A tryptophan in a short helical stretch is the most distinctive residue of this site, with a phenylalanine nearby and a strand bearing arginine and histidine alongside. The target is a DUF3565 domain-containing protein from an Anaerolineae bacterium, possibly just one domain of it, and the binder is a nanobody. Every structure and outcome here comes from computation, and none from measurement.

Target sequence: MVDFKRSISGFHQDELGDWVAELACGHQRHVRHNPPWTNHPWITTPAGRRSFIGIEIECKYCREEKSQENN

Starting nanobody: QVQLQESGGGLEQAGDSLRLSCAASGLIEHYVFDGWFRQAPGKEREFVAYISVRTGSTYYTNSVKGRFTISRDNAKNTVYLQMNSLKPEDTAVYYCARLGLRDEGDYLEPIAYWGQGTQVTVSS

This is the structural model for those sequences.
């Protein structure tokens, strides 16, 4: 089975101050944190970001690259 | 839908102990941590503790290290905060939270579900 789950390897902020999750494959996923009450800014703390290192998420860019190769 | 319910708050004296509970119901996807936060009058809500669902690792803010312990009972879907050696500066409304990331396609959404809060008051 082909999967596109990749580990989060780090985080950085872009020029607008938004957080970006770095993936082990080299791709990046933007992380939106909305100020509304229902969303939490855990991503703004070093401890919160460190805790998410190693968590696997789907990398849609790896999926898209594989789809283009098969076409 | 996720519902969180805190319990166990109250009025204590300095040096006493108190245990908070947070029971959760509902299906949670992409959930990674249980956490406790607190908000004292006139201050911003601050991080207190959280526990990783995947690893069981715990993290504490410096002011509570060695005094507070976060733990989890998976069978009851409940997280606890054991607060020992209470100090007046621990006075706050304590909130439990469930934290995660949801994939929205174009971006990742940091998600949090919050309880309503429980008051802890510590007198000297």
């Amino acid at each position: 089975m082909v999967d596109f789950k990749r580990s989060i390897s780090g985080f950085h902020q872009d020029e607008l101050g938004d957080w970006v999750a770095e993936l082990a494959c080299g791709h990046q996923r933007h992380v939106r944190h909305n100020p509304p009450w229902t969303n939490h800014p855990w991503i703004t703390t070093p401890a919160g970001r460190r805790s998410f290192i190693g968590i696997e998420i789907e990398c849609k860019y790896c999926r898209e690259e594989k789809s283009q190769e098969n076409n | 839908q996720v519902q969180l319910q805190e319990s166990g708050g109250g009025l204590e004296q300095a040096g006493d102990s108190l245990r908070l509970s947070c029971a959760a119901s509902g299906l949670i996807e992409h959930y990674v941590f249980d956490g406790w936060f607190r908000q004292a009058p006139g201050k911003e809500r601050e991080f207190v503790a959280y526990i990783s669902v995947r690893t069981g690792s715990t993290y504490y803010t410096n002011s509570v290290k060695g005094r507070f312990t976060i733990s989890r009972d998976n069978a009851k879907n409940t997280v606890y905060l054991q607060m020992n050696s209470l100090k007046p500066e621990d006075t706050a409304v304590y909130y439990c939270a469930r934290l995660g990331l949801r994939d929205e396609g174009d971006y990742l959404e940091p998600i949090a579900y919050w309880g309503q809060g429980t008051q802890v008051t510590v007198s000297s």

Residues are numbered sequentially along each chain, without an antibody numbering scheme. Replacements are always in the binder, and target residues are marked as such. Each design is built on the running best, initially the starting nanobody, and compared with it.

## Design 1

What does L101Y/G105N/D106G do to CDR3?

Prediction: The modelled interface deteriorates sharply. In the starting design, L101 lies against target W42 and F52, the G105 backbone hydrogen-bonds to target R29 and K60, and D106 only grazes that basic pair. The variant cannot be placed reliably, so its contacts are unknown and no single replacement can be blamed.

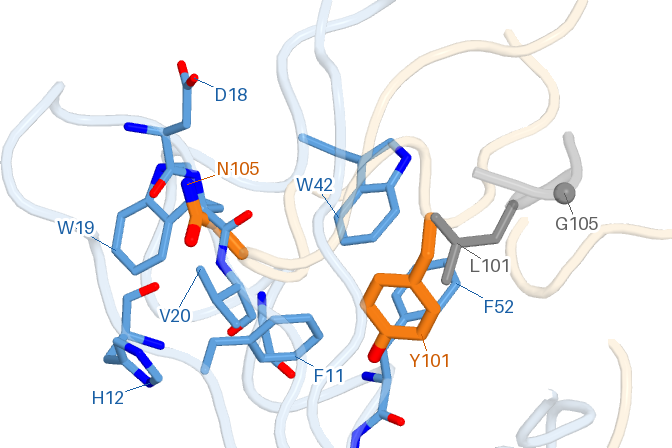
L101Y/G105N laid onto the earlier pose near target W19, W42 and F52, with old side chains gray, new ones orange and target residues blue. Only one of the repeated predictions is pictured each time, with dashes for its possible hydrogen bonds; the text follows the consensus of the predictions, so the two can differ.

## Design 2

How does Y59A/L108T fare, in CDR2 and CDR3?

Prediction: It makes the modelled interface deteriorate. Y59 has no steady partner, whereas L108 nestles among target R29, V31 and I57 and pairs its backbone with target H30 and R32. Shorter, more polar threonine may fill that space poorly, though the variant's position is uncertain and Y59A could contribute.

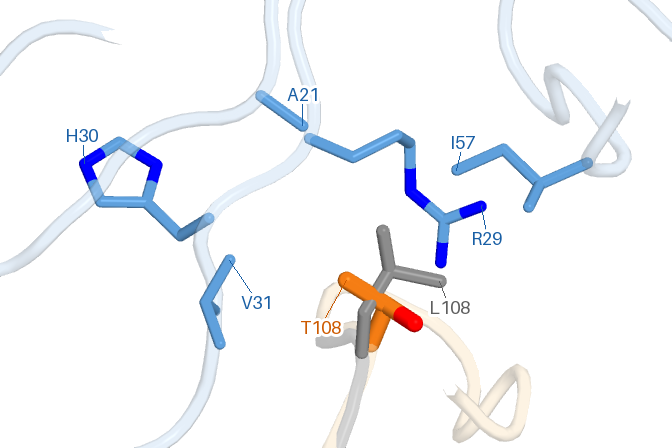
L108T with target R29, H30, V31 and I57.

## Design 3

What follows from F33R/L99M/A112K?

Prediction: A large deterioration of the modelled interface follows. F33 in CDR1 rests on target S51 and F52. In CDR3, L99 meets target W42 and A112 brushes target N39 and H40. No dependable pose emerges, but a positive charge at 33 plausibly suits its aromatic neighbor less well than phenylalanine does.

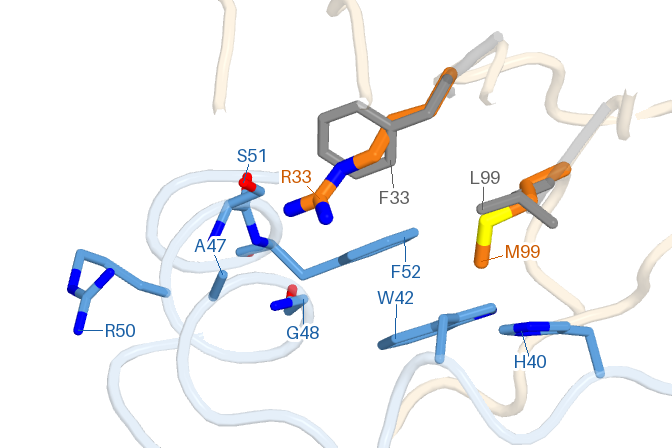
F33R/L99M laid onto the earlier pose beside target W42, S51 and F52.

## Design 4

Where does F33H/G100E/L101Q lead?

Prediction: The modelled interface deteriorates greatly. F33 and L101 both cover target F52, while L101 and a hydrogen bond from the G100 backbone engage target W42. The new arrangement is unresolved. All three replacements add polarity, and burying polar groups against these rings is probably costly.

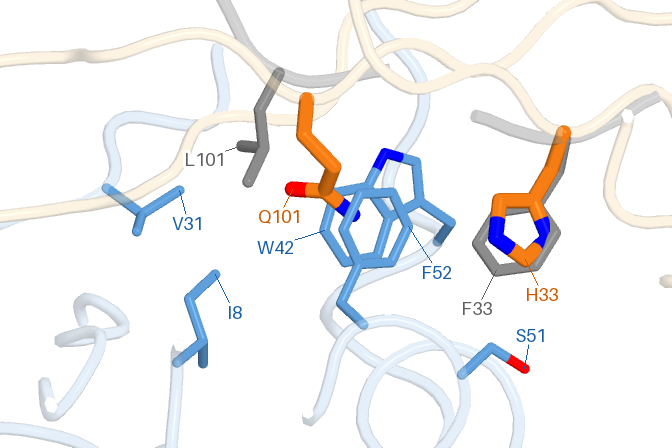
F33H/L101Q laid onto the earlier pose near target V31, W42 and F52.

## Design 5

And R54Y/G100D/L101K, spanning CDR2 and CDR3?

Prediction: Here too the modelled interface deteriorates heavily. R54 only skims target G54 and I55, so suspicion falls on the charges introduced at 100 and 101, beside target W42 and F52. With no trustworthy pose, that remains an inference.

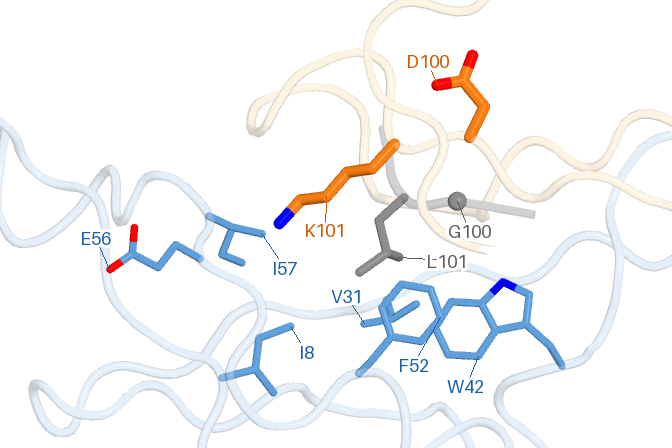
L101K/G100D laid onto the earlier pose near target W42, F52 and I57.

## Design 6

What happens with L99Q/L101Y?

Prediction: The modelled interface holds about level, and the running best stays. Both leucines touch target W42, and neither successor does. Instead, Q99 hydrogen-bonds to the backbone of target N39 and touches target P41, while Y101 keeps target F52 and reaches target I57. Binder F33 picks up the tryptophan, so gains seem to offset losses. Tyrosine can evidently fit at 101, suggesting that it does not explain design 1 by itself.

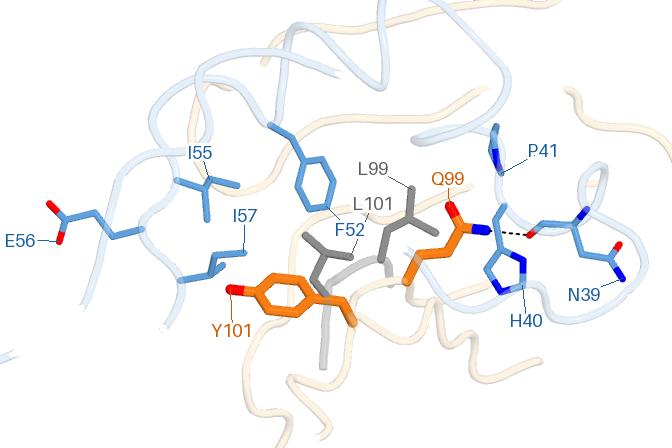
L101Y/L99Q with target N39, P41, F52 and I57.

## Design 7

What is the effect of F33Y/L108H?

Prediction: The modelled interface deteriorates severely, and the binder has no clear placement. Tyrosine adds a hydroxyl to the ring that meets target S51 and F52, and histidine brings a polar ring where leucine meets target V31 and I57. Either could disturb a close nonpolar fit.

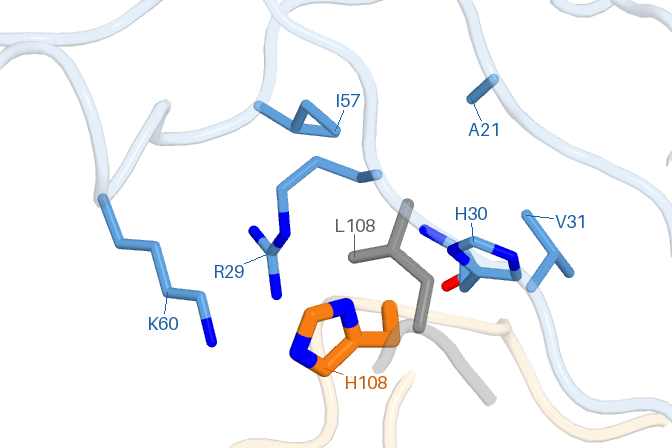
L108H laid onto the earlier pose among target R29, V31 and I57.

## Design 8

How does Y50I/D106T/L108T compare?

Prediction: The modelled interface deteriorates. Y50 in CDR2 leans on target G48 and S51, and D106 is peripheral. The variant's contacts cannot be read with confidence, but it shares L108T with design 2, which strengthens the suspicion that threonine is a poor match for target V31 and I57.

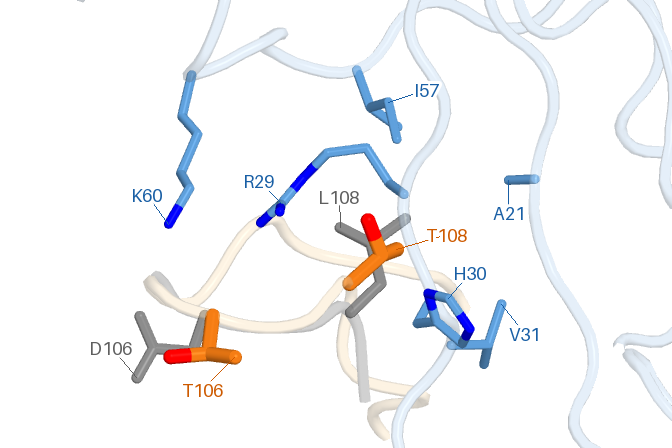
L108T/D106T near target R29, V31, I57 and K60.

## Design 9

What does V32N do in CDR1?

Prediction: The modelled interface improves, and V32N is carried forward in a new running best. Valine touches target F52 and I55, while asparagine keeps only F52. The replacement is made alone and earns the credit, but the contacts do not explain the gain. Perhaps a small polar side chain suits the rim of this nonpolar patch.

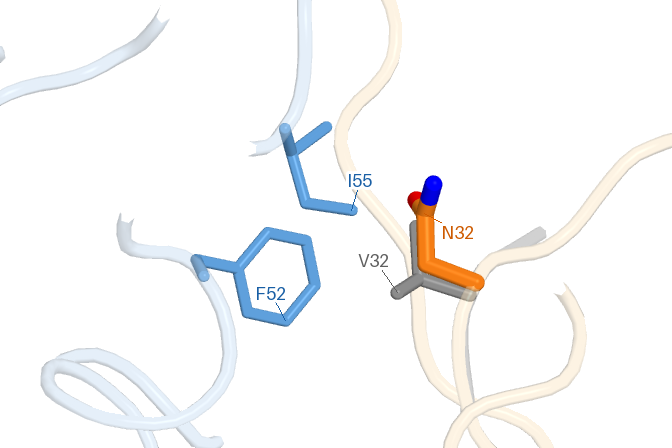
V32N beside target F52 and I55.

## Design 10

What comes of F33L/Y59F/D103N?

Prediction: Together they improve the modelled interface, and all three enter the running best. L33 preserves the nonpolar contact with target S51 and F52. Y59 by now touches target S51, and F59 extends to target A47 and R50 as well.

In CDR3, D103 forms a salt bridge with target R29 but also sits near the like charge of target E58. Neutral N103 hydrogen-bonds to that arginine and to the glutamate's backbone. Relief of repulsion is a plausible benefit, though the three replacements cannot be separated.

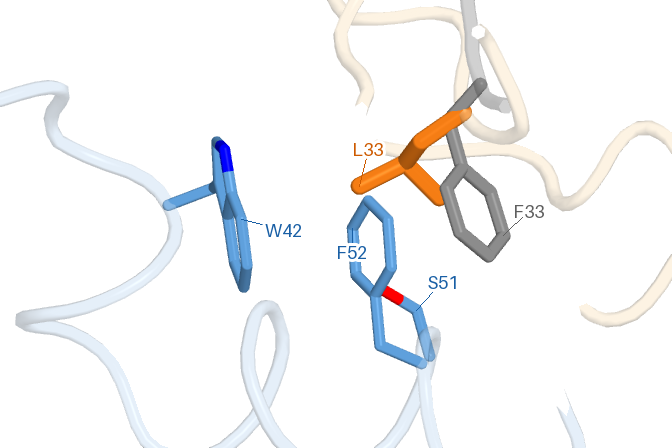
F33L with target W42, S51 and F52.

## Design 11

How does the binder respond to F59Y/L101I?

Prediction: The modelled interface improves, and this becomes the running best. Restoring Y59 gives up target A47 and R50, keeping S51. I101 retains leucine's contacts with target W42 and F52 and adds target I57. Its branching may fit this nonpolar cluster better, although the restored tyrosine could also contribute.

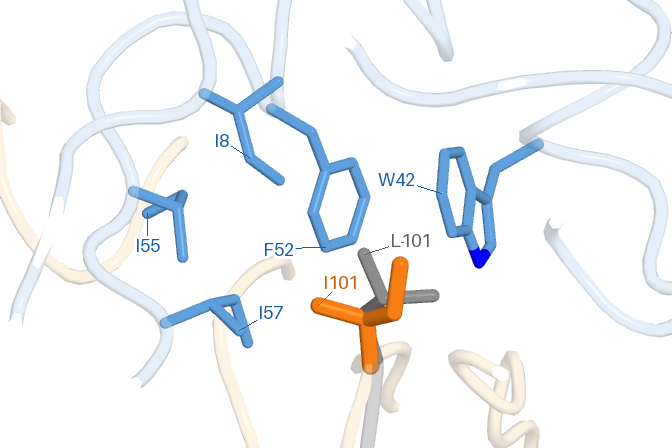
L101I among target W42, F52, I55 and I57.

## Design 12

What about Y59P/G100N?

Prediction: The modelled interface deteriorates markedly. P59 trades target S51 for A47. N100 loses glycine's backbone hydrogen bond to target W42 and scarcely reaches target F52, while binder I101 also loses the tryptophan. New bonds from binder E109 to target R32 and H40 do not compensate. The loop may need glycine's flexibility at 100, consistent with designs 4 and 5, but proline could also distort the strand at 59.

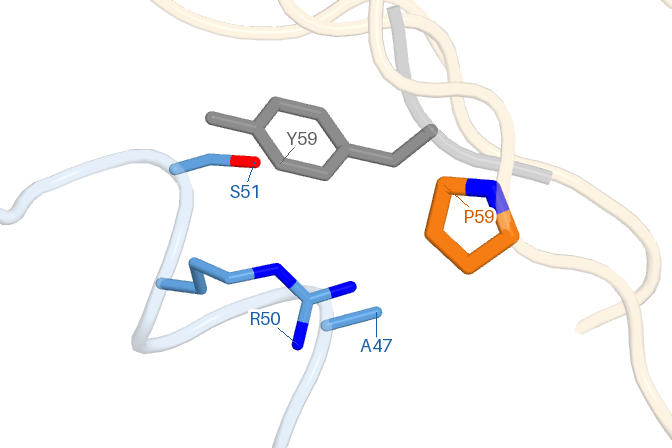
Y59P near target A47, R50 and S51.

## Design 13

What does P110K do on its own?

Prediction: It causes a large deterioration of the modelled interface. P110 in CDR3 tucks against target V31, H40 and W42, with a backbone hydrogen bond to that histidine. The variant finds no convincing position, and a long, charged side chain probably fits this recess badly.

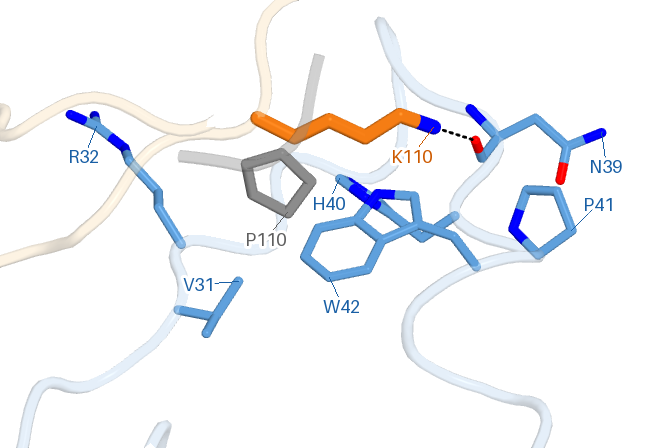
P110K near target V31, H40 and W42.

## Design 14

Does Y50K/P110T change the picture?

Prediction: The modelled interface comes out about even, so neither replacement is kept. The binder shifts. Y50 lies along target W42, A47 and G48, whereas K50 hydrogen-bonds to the backbone of target S51 and I53. T110 keeps target W42, pairs its backbone with target R32 and N34, and hydrogen-bonds to target H33. Proline is thus replaceable in this altered pose, suggesting that lysine's length or charge is the difficulty in design 13.

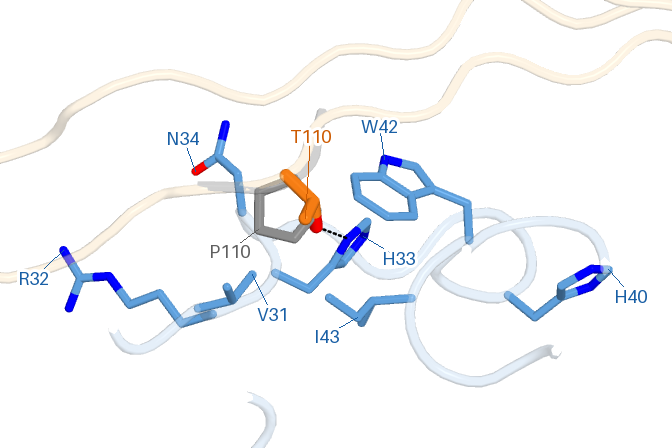
P110T with target R32, H33, N34 and W42.

## Design 15

Which way does N32R/N103D go?

Prediction: The modelled interface deteriorates. Binder N32 now touches target F52 and I55, and arginine keeps both while adding target S51. D103 regains the salt bridge to target R29 but loses the hydrogen bond to the backbone of target E58. Binder R54 also leaves target G54 and I55. The result agrees with a preference for neutral asparagine at 103, though the arginine may share the blame.

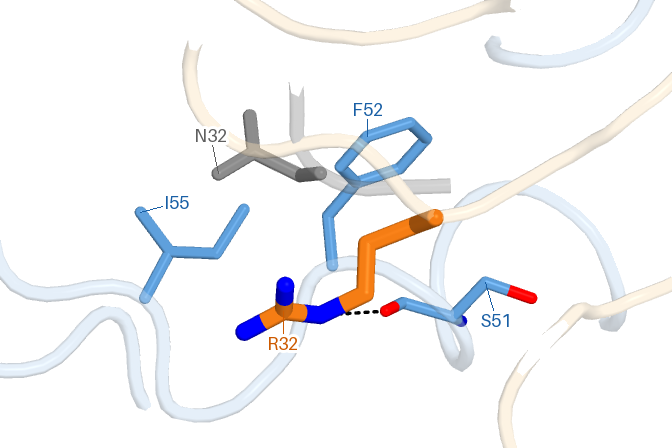
N32R beside target S51, F52 and I55.

## Design 16

What results from Y50R/L108E/E109M?

Prediction: The modelled interface deteriorates steeply, leaving no reliable pose. E109 has only a glancing contact with target R32, but Y50 covers target W42 and L108 meets target V31 and I57. Both of those binder positions become charged. Although target R29 is nearby, glutamate at 108 would probably pay heavily for burial.

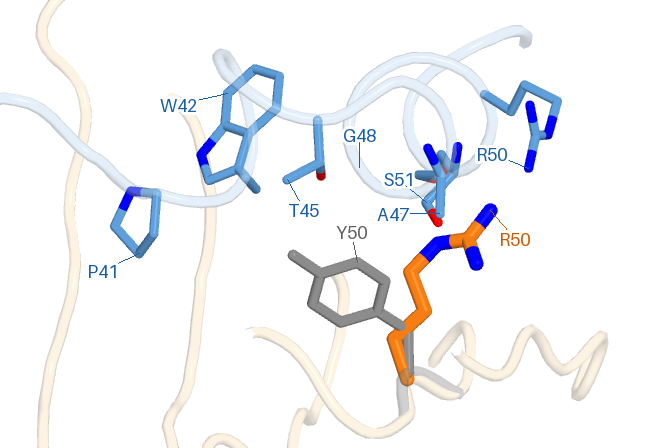
Y50R laid onto the earlier pose near target W42, A47 and G48.

## Design 17

How does CDR3 take L99F/G105S/D106E?

Prediction: The modelled interface improves, and all three join the running best. F99 keeps leucine's contact with target W42, offering it a broader, aromatic surface. The backbone hydrogen bond at 105 moves from target R29 to K60, while E106 gives up the salt bridge that D106 has by now formed with that lysine.

In CDR1, binder H30 and N32 gain hydrogen bonds to the backbone of target E56 and S51, respectively. The gain may come from the ring or from this wider settling, since no replacement is isolated.

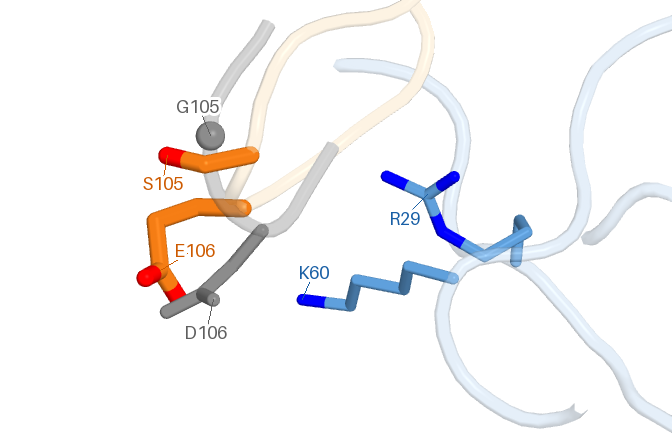
G105S/D106E beside target R29 and K60.

## Design 18

What does Y59G/N103R/L108Y bring?

Prediction: It brings a large deterioration of the modelled interface, with the binder's position in doubt. Glycine removes the side chain touching target A47. Arginine at 103 replaces a hydrogen-bond partner of target R29 with a like charge, and tyrosine may crowd the space that L108 occupies between target R29 and I57. Any of these could contribute.

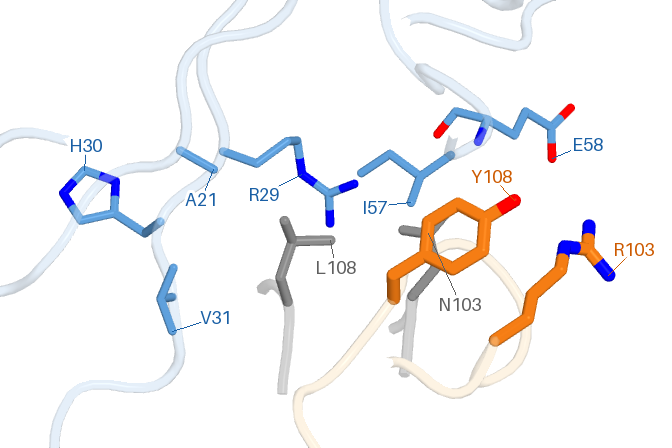
L108Y/N103R laid onto the earlier pose near target R29, I57 and E58.

## What the predictions favor

The best overall is design 17, which carries V32N/F33L/L99F/L101I/D103N/G105S/D106E. Its modelled interface is greatly improved over the start and is predicted with confidence.

Final nanobody: QVQLQESGGGLEQAGDSLRLSCAASGLIEHYNLDGWFRQAPGKEREFVAYISVRTGSTYYTNSVKGRFTISRDNAKNTVYLQMNSLKPEDTAVYYCARFGIRNESEYLEPIAYWGQGTQVTVSS

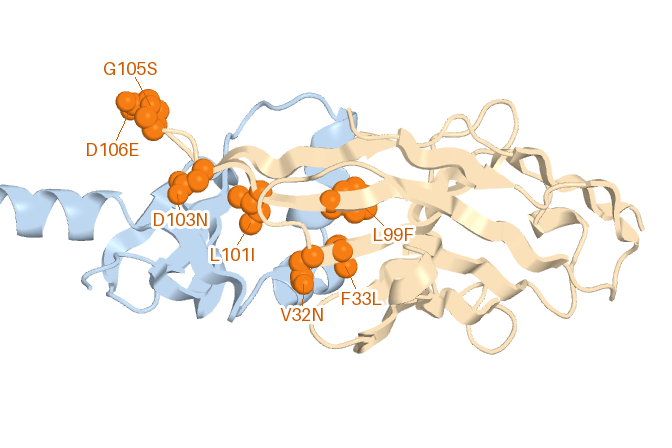
The whole final complex, with the target pale blue, the binder pale orange and side chains that differ from the start as orange spheres.

The predictions favor a nonpolar cover over target W42 and F52. Binder L33 and I101 touch both rings, while Y50, F99 and P110 also meet the tryptophan. Aliphatic side chains serve well at 33 and 101, an aromatic ring suits 99, and glycine appears safest at 100. Framework residues F37 and W114 extend the cover to target P41.

Along the target strand, the predictions favor leucine at 108, with its side chain against target R29 and I57 and its backbone paired with target H30 and R32. Every design replacing it deteriorates, although always with other replacements present. At the edges, neutral asparagines do well: binder N32 bonds to the backbone of target S51, and N103 links target R29 with the backbone of target E58.

The predictions discourage charged or small polar side chains at 33 and 101, replacements at 100 and 108, and lysine at 110, of which only the last is tested alone. They also give little reason to pursue salt bridges for their own sake, since two of the improving designs give one up.